The target is a DUF4440 domain-containing protein from Sphingomonadales.

Target sequence: MKGLAGIAIIVAIWSSIPGPATSAPAQDDAAKWRADLVAFADRFDRAQLAKDRAALEDMIADDLIFIDRSGARSGKEAFIEGWTRPRVHYDPVVLIDRIVVPLGADSGIVTAETTLGGISDGVRFTSRFRFADTFKRIRGRWQAVHIQVTGLPAPPAP

Starting minibinder sequence: MGAPDDYDDEDGELSDAEAAERRFYADIREMARELEEERGLQVMLDLSGVRPQLFGNYDPDDPEDRAAIEAMKEEIRRQIEAALDEYERQ

The two are predicted to dock like this:
């Protein structure tokens, strides 16, 4: 077994108080494109976990197609309402198997597996799924245009 | 990312190795939740690089493989704490 030193772990941290802006290091064009999309995907996931309706309204195309774990198709308002219910609190999210698939200069897919947990109406829940979020960049702004979720078997109890 | 708060989770049958991998991720989520509560900050993790190194040839009956899992949990805790410390210095 290889040693554990040098394993890359990406941690995103935020609060409701904006931090100071910092300059990114210079990057080549392909690395910059990927970093921009991943940064947007991170902000999108954070807005969901924070239940930030205003941010989600700006980050989602009006004609979003959302396919949930049951196979039901819905749109932008249903997706936002699902994430922003008042009596839900979400646990931190661990993403695994994150893959970025370029679809050209102005579109790409970000997919990953996760187990989402939290408390809803006082009751703890978990749900394991794989998601594929398709993003399109129009006039320098990324938006989600298609989100698909596939349910996976639940993790074992501790 | 979906919002499955109205869906029942499905019971699945997992091999011992798959179950160990899923327990590892659950332990990390619980650790991260504890740190969020302690620090008043929110945390999201991408552990995509961990699976090939820990679980590519994982043998649940090999004590060295089990010890590597525990060592990785400690390393992840240290990295989250360092990131939180850095964020708080801003």
């Amino acid at each position: 077994m290889k040693g554990l030193a040098g394993i890359a772990i990406i941690v995103a941290i935020w609060s409701s108080i904006p931090g100071p802006a910092t300059s990114a290091p210079a990057q080549d064009d392909a690395a910059k494109w990927r970093a921009d999309l991943v940064a947007f995907a991170d902000r999108f996931d954070r807005a969901q976990l924070a239940k930030d309706r205003a941010a989600l309204e700006d980050m989602i195309a009006d004609d979003l197609i959302f396919i949930d774990r049951s196979g039901a198709r819905s749109g932008k308002e249903a997706f936002i309402e699902g994430w922003t219910r008042p009596r839900v609190h979400y646990d931190p999210v661990v993403l695994i198997d994150r893959i970025v698939v370029p679809l050209g200069a102005d579109s790409g897919i970000v997919t990953a597996e996760t187990t989402l947990g939290g408390i809803s109406d006082g009751v703890r829940f978990t749900s394991r799924f794989r998601f594929a979020d398709t993003f399109k960049r129009i006039r320098g702004r990324w938006q989600a245009v298609h989100i698909q979720v596939t349910g996976l078997p639940a993790p074992p109890a501790p | 990312m979906g919002a499955p708060d109205d869906y029942d989770d499905e019971d699945g049958e997992l091999s011992d190795a798959e179950a160990a991998e899923r327990r590892f991720y659950a332990d990390i989520r619980e650790m991260a939740r504890e740190l969020e509560e302690e620090r008043g900050l929110q945390v999201m993790l991408d552990l995509s690089g961990v699976r090939p190194q820990l679980f590519g040839n994982y043998d649940p009956d090999d004590p060295e493989d089990r010890a590597a899992i525990e060592a990785m949990k400690e390393e992840i805790r240290r990295q989250i704490e360092a990131a939180l410390d850095e964020y708080e210095r801003q």

All structures described here, and every verdict on whether a change helped, hurt or left binding alone, were computed rather than measured.

The first candidate, Leu47Ile, was predicted to be neutral. In the binder's first strand, isoleucine touched target Ile9 and Val94 and kept the backbone hydrogen bond with Leu95, just as leucine had. This hydrophobic site apparently accepted either shape. The starting design remained the parent sequence.

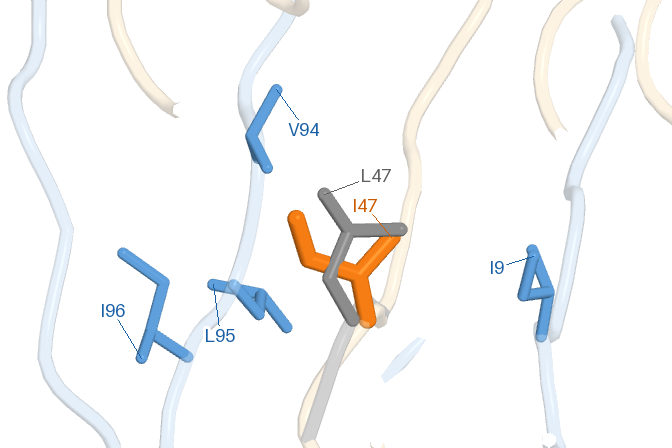
Leu47Ile beside target Ile9, Val94, Leu95 and Ile96, with the old side chain gray, the new one orange and target residues blue. Each close-up shows one of several predicted models, with close polar atoms joined by dashes; the discussion ignores those that don't recur across predictions.

Leu41Arg left predicted affinity about where it was and was not kept. The loop leucine had rested against target Ile13 and Ser15, whereas arginine reached only Ile13. Its long aliphatic stem may have stood in for part of the leucine.

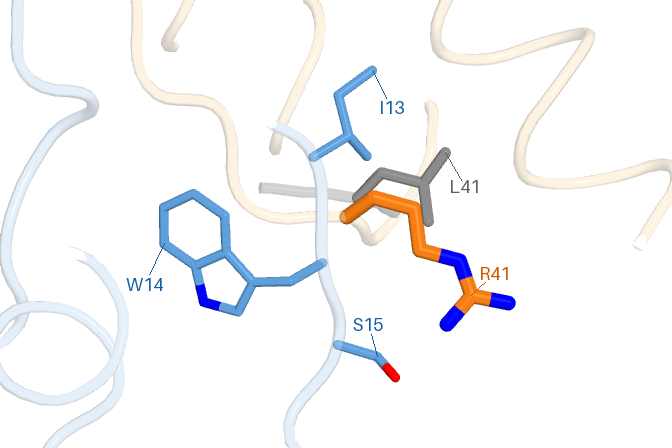
Leu41Arg with target Ile13, Trp14 and Ser15.

Gln42Glu was also expected to have little effect, and the parent sequence stood. In the first strand, glutamine had lain against target Trp14 and hydrogen-bonded to it, partly backbone to backbone. Glutamate instead touched Ala8 and paired with the backbone of Ile9. The exchange suggested that this part of the target could meet the binder's strand in more than one way.

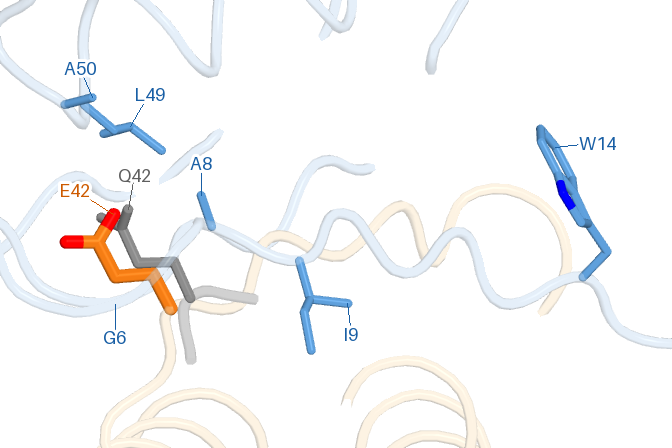
Gln42Glu with target Ala8, Ile9, Trp14 and Leu49.

Glu36Tyr/Gln42Trp/Gln53Asp was predicted to be deleterious. Tyr36, in the first helix, still touched target Pro92, but Asp53, in the second, lost the glutamine's contact with Ile7. Trp42 exchanged target Trp14 for Ala8, Ile9, Leu49 and the stretch from Tyr90 to Pro92. The binder shifted, and its Arg33 lost a salt bridge to target Asp91. The bulky tryptophan may have displaced useful interactions, though it was not tested alone.

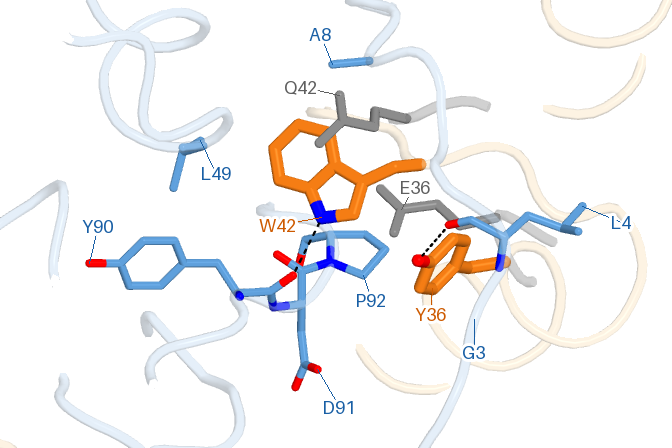
Gln42Trp and Glu36Tyr with target Ala8, Leu49, Tyr90, Asp91 and Pro92.

With Pro4Phe/Gln90Asp, the binder was about as likely to bind as before, by the model. In the N-terminal loop, Pro4 had only grazed target Leu116, and phenylalanine lay against Arg85. At the C-terminus, aspartate gave up the glutamine's contact with target Pro20. Either these contacts mattered little or their effects cancelled, and neither change was retained.

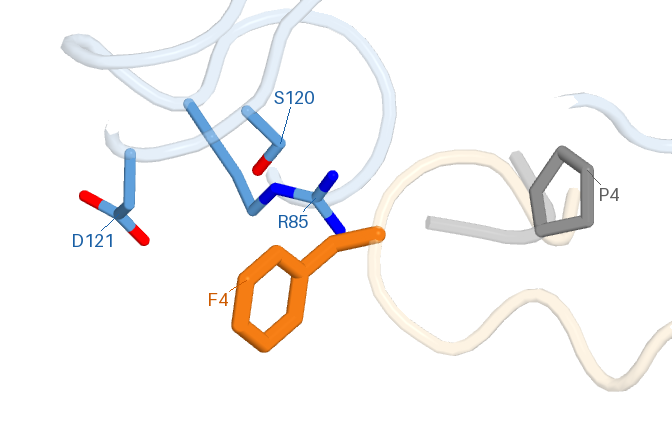
Pro4Phe with target Arg85, Ser120 and Asp121, the old binder superimposed on the new pose.

Ser48Leu was expected to reduce affinity sharply, and no reliable complex emerged. The serine, in the first strand, had sat against target Asp97 and hydrogen-bonded to the backbone of Asp97 and Arg98. Leucine is larger and has no hydroxyl, so it probably could neither fit that space nor satisfy the polar groups around it. Here the loss could be assigned to a single change.

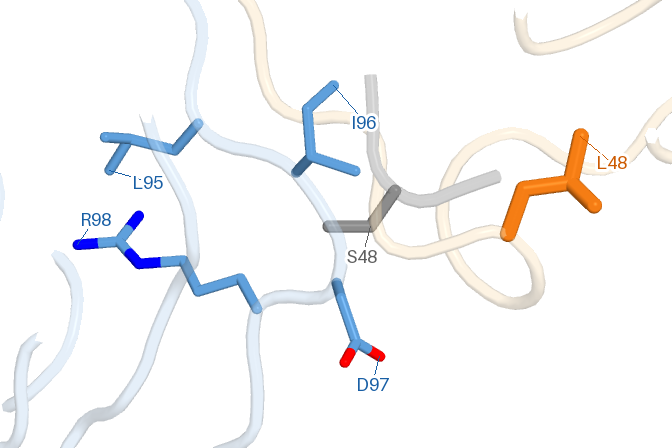
Ser48Leu with target Leu95, Ile96, Asp97 and Arg98.

Glu36Leu/Gln42Asp was much less likely to bind, by the model, which could not place it with confidence. The changes replaced the binder residues that had touched target Pro92 and Trp14, respectively. Since glutamate had been tolerated at position 42, negative charge alone was an unlikely explanation. Aspartate's shorter reach, its low preference for strands or the new leucine could each have contributed.

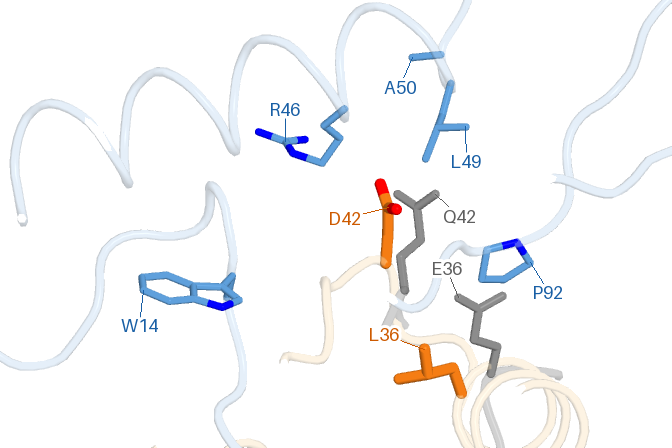
Gln42Asp and Glu36Leu with target Trp14, Arg46, Leu49 and Pro92.

For Met44Glu/Ala71Phe, predicted affinity was far lower, and the binding mode was uncertain. Met44, in the first strand, had paired with the backbone of target Ala12 and nestled among Trp14, Asp42, Asp45 and Val93. Glutamate would bring a negative charge close to two aspartates and into partly hydrophobic surroundings. That was a plausible cause, but the large ring replacing third-helix Ala71, which had only brushed target Leu4, could not be excluded.

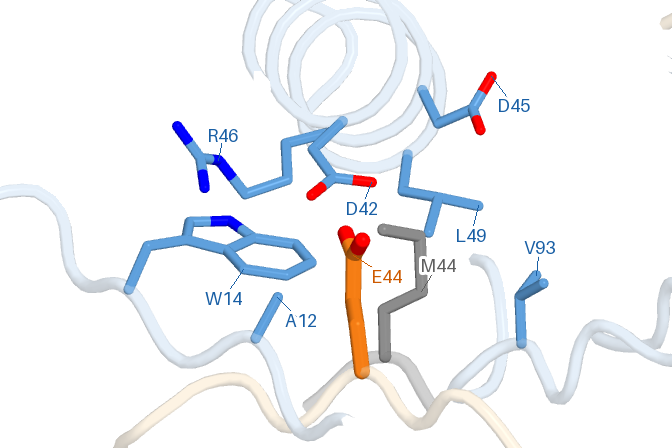
Met44Glu, overlaid on the earlier design's pose, with target Ala12, Trp14, Asp42, Asp45 and Val93.

Arg22Lys/Ala32Glu/Ile80Val was expected to be a much weaker binder. Arg22, in the first helix, had formed a salt bridge with target Glu113 and touched Arg128, Pro155 and Pro156. Lysine held none of these contacts despite having the same charge, perhaps because it lacks arginine's broad, flat end. Glu32 still met target Pro92, and Val80 remained at the fringe of Val11. Binder Arg29 and Leu45 also lost touch with target Val94, and the damage could not be apportioned among the changes.

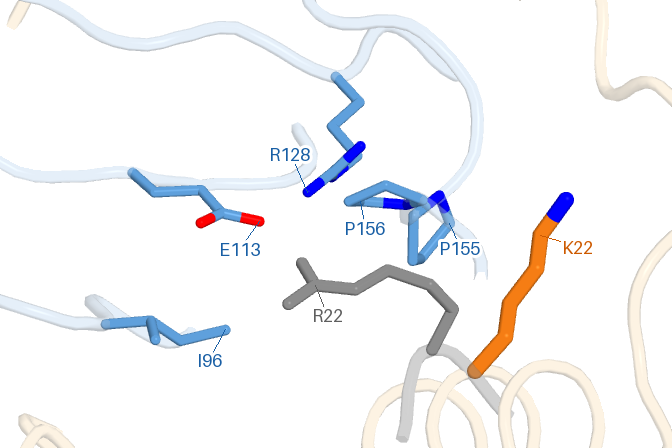
Arg22Lys with target Glu113, Arg128, Pro155 and Pro156.

Ala3Phe/Asp5Arg/Arg51Lys came out neutral in the prediction. Where loop residue Ala3 had only skimmed target Phe66 and Trp83, phenylalanine engaged both, along with Phe79 and Gly82. Position 5 traded a salt bridge with target Arg85 for one with Asp68. In the second helix, Lys51 kept the bridge to target Asp97 but not the one to Glu113, and binder Gly2 lost its hydrogen bond to Trp83. These losses may have offset the aromatic packing, and the parent sequence was unchanged.

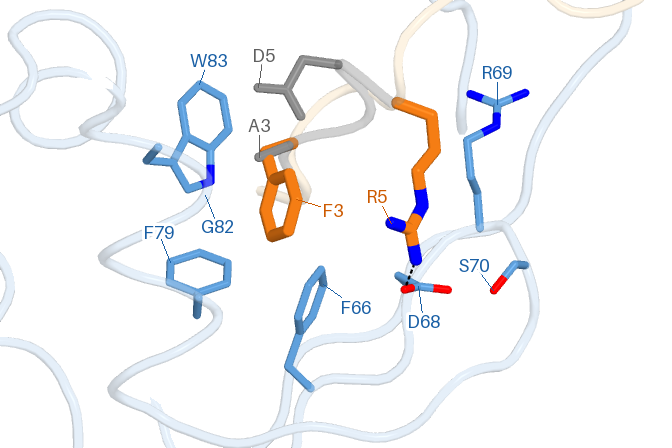
Ala3Phe and Asp5Arg with target Phe66, Asp68, Phe79, Gly82 and Trp83.

Ala68Phe was expected neither to enhance nor to reduce affinity appreciably, and was set aside. The third-helix alanine had scarcely reached target Leu4, while phenylalanine covered Lys2, Gly3 and Leu4. Extra contact with this possibly mobile end of the target seemed to be worth little.

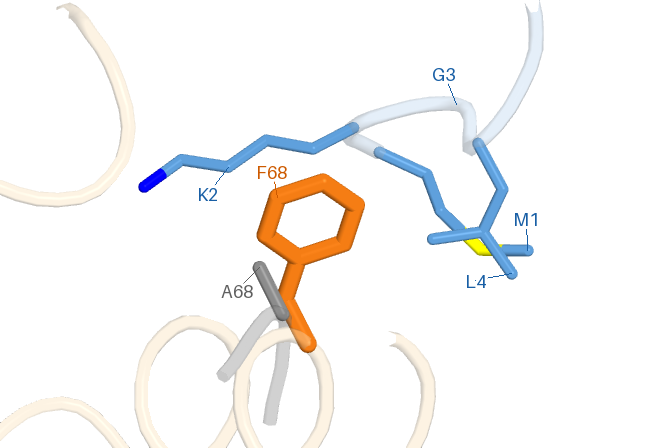
Ala68Phe with target Met1, Lys2, Gly3 and Leu4.

Leu84Tyr was predicted to be beneficial, and this candidate became the parent sequence. The leucine, in the third helix, had touched target Ile13, yet tyrosine made no lasting contact with the target. Elsewhere, binder Val43 gained target Pro92, Asp11 reached Pro153 and Gln42 hydrogen-bonded to the backbone of Leu49, while Met44 lost its packing against Ala12. The contacts did not clearly explain the gain, which may have been indirect.

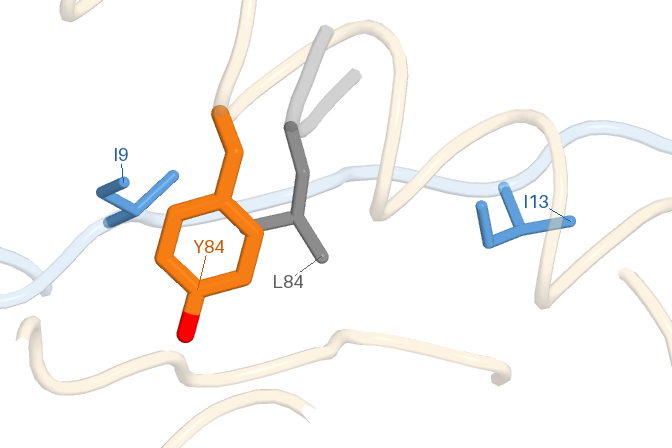
Leu84Tyr with target Ile9 and Ile13.

Leu41Ile/Gln42Asp/Asp46Ile was predicted to be strongly deleterious and gave no dependable complex. In the new parent sequence, Leu41 had no persistent partner, Gln42 met target Leu49 and Ala50, and strand residue Asp46 touched Leu95 and formed a salt bridge with Arg98. Isoleucine could not make that bridge. Gln42Asp had now appeared in two poorly scoring candidates, which made it suspect, although it was never isolated.

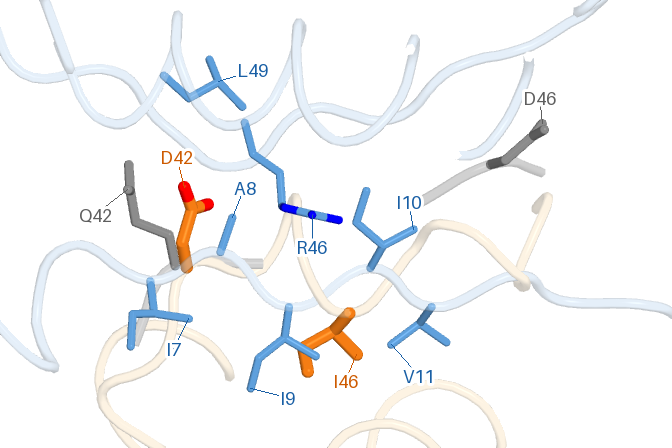
Gln42Asp and Asp46Ile, overlaid on the earlier design's pose, with target Ile10, Val11, Arg46 and Leu49.

Predicted affinity fell steeply with Met1Ile/Tyr25Ser. Met1 had occupied a pocket formed by target Asp45, Leu49, Trp83, Val93, Phe129 and Phe131, with its backbone hydrogen-bonded to Asp45, Gln48 and Asp133. Isoleucine did not hold any of these contacts, suggesting that the pocket suited a flexible, unbranched side chain. In the first helix, serine also lost the tyrosine's contact with target Ile96. Losing the pocket looked more serious, but the two effects were not separated.

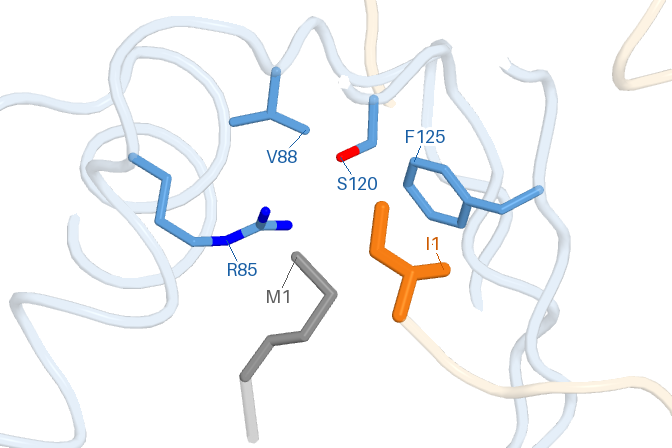
Met1Ile with target Arg85, Val88, Ser120 and Phe125, the old binder superimposed on the new pose.

Ala3Pro/Asp46Thr was expected to enhance affinity, and both changes were carried forward. Position 3 moved from target Val149 to the patch of Phe66, Phe79, Gly82 and Trp83, where proline offered a hydrophobic ring and may have stiffened the loop. Thr46 gave up the salt bridge with target Arg98, kept Leu95 and paired with the backbone of Ile10, in keeping with threonine's preference for strands. Binder Leu47 added a backbone hydrogen bond with target Asp97. Either change could have driven the gain, but the Arg98 bridge was evidently dispensable.

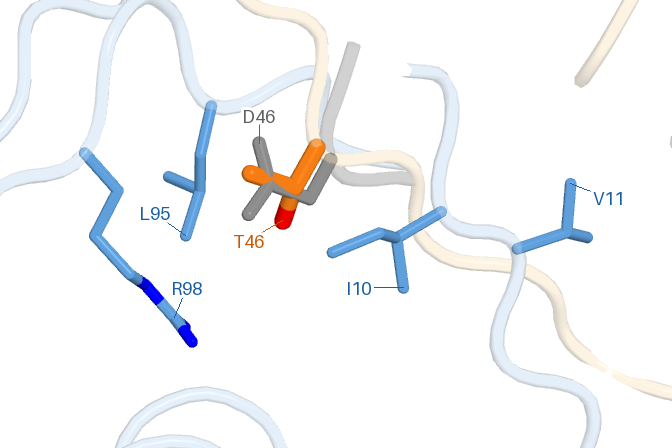
Asp46Thr with target Ile10, Val11, Leu95 and Arg98.

Tyr25Phe/Thr46Tyr/Leu47Ile was expected to be a stronger binder and took over as the parent sequence. Phe25 touched target Val94 and Ile96 as tyrosine had, so the hydroxyl seemed unnecessary. Tyr46 kept the backbone pairing with target Ile10, spread its ring against Ile10, Leu95 and Arg98, and hydrogen-bonded to Asp42. Ile47 lost target Ile9 but retained Val94 and its backbone bonds. Since Leu47Ile had been neutral in the starting design, Tyr46 was the likeliest contributor, though that remained an inference.

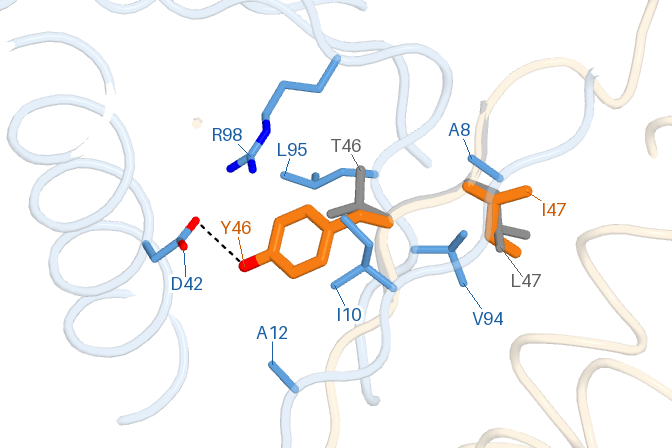
Thr46Tyr and Leu47Ile with target Ile10, Asp42, Val94, Leu95 and Arg98.

Asp9Tyr/Tyr46Ser/Gln79Leu made binding far less likely, by the model, and its position on the target was unresolved. Loop residue Asp9 had formed a salt bridge with target Arg69, touched Ser127 and hydrogen-bonded to the backbone of Arg128. Tyrosine removed that charge, while serine at position 46 was too small to replace the ring's packing. Gln79, in the third helix, had lain against target Ile9. Several interactions were put at risk together, so no single change could be blamed.

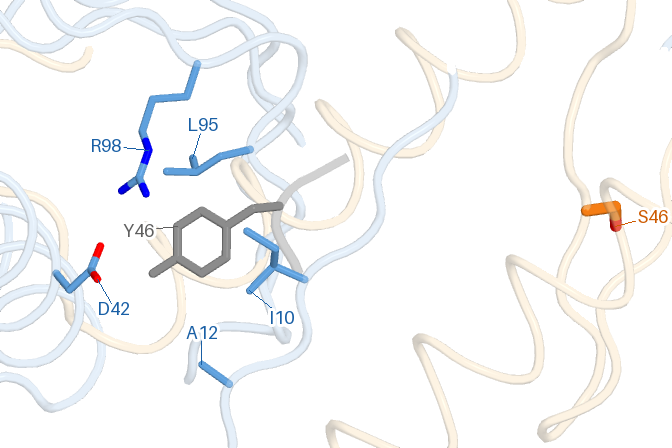
Tyr46Ser, overlaid on the earlier design's pose, with target Ile10, Asp42, Leu95 and Arg98.

Pro4Phe/Glu13Arg/Tyr84Phe had lower predicted affinity and was not adopted. Pro4 had by then settled against target Tyr90, Leu116 and Phe125, of which phenylalanine kept only Phe125. Loop residue Arg13 lost the glutamate's faint contacts with target Pro155 and Pro158. Phe84 touched target Ile13, as Tyr84 did in this parent sequence, and binder Asp9 lost its bridge to Arg69. Pro4Phe had earlier been part of a neutral candidate, so any cost probably depended on the loop's new seating.

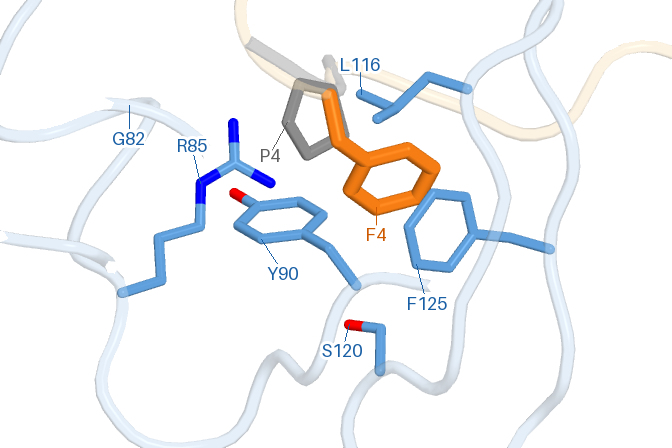
Pro4Phe with target Tyr90, Leu116 and Phe125.

The best design overall carried Ala3Pro/Tyr25Phe/Asp46Tyr/Leu47Ile/Leu84Tyr. Its predicted affinity was far higher than that of the starting design, and its interface was modelled with confidence.

Final sequence: MGPPDDYDDEDGELSDAEAAERRFFADIREMARELEEERGLQVMLYISGVRPQLFGNYDPDDPEDRAAIEAMKEEIRRQIEAAYDEYERQ

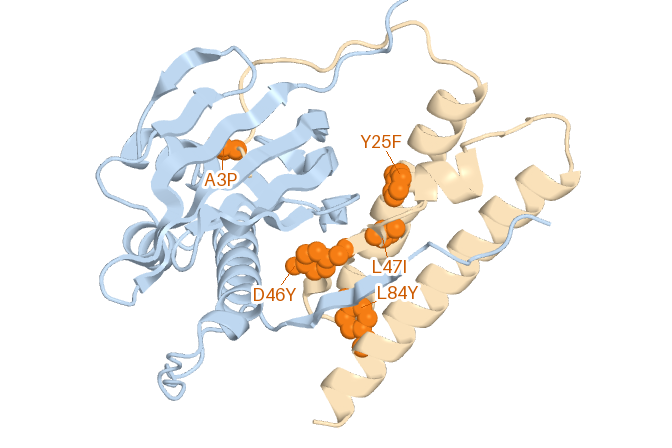
The final complex, with the target pale blue, the binder pale orange and side chains that differ from the start as orange spheres.

The predictions favored a binder whose strand, from position 42 to 48, paired with two stretches of target backbone, Ala8 to Trp14 and Val93 to Asp97. Along it, the preferred residues were methionine at 44, hydrophobic side chains at 45 and 47, tyrosine at 46 to cover target Leu95 and reach Asp42, and a small serine at 48. They also favored an N-terminal loop with Met1 in the pocket by target Trp83, Phe129 and Phe131, prolines at 3 and 4 against aromatic surfaces, and Asp9 facing Arg69. In the helices, the best design kept Arg22, an aromatic ring at 25 against target Val94 and Ile96, and tyrosine at 84, whose predicted benefit was unexplained.

The clearest thing to avoid was a bulky hydrophobic residue like leucine at binder position 48. Isoleucine at 1, lysine at 22, aspartate or tryptophan at 42, glutamate at 44 and serine at 46 were also disfavored, though only in combination with other changes. Added contact with the target's N-terminal end brought no predicted benefit.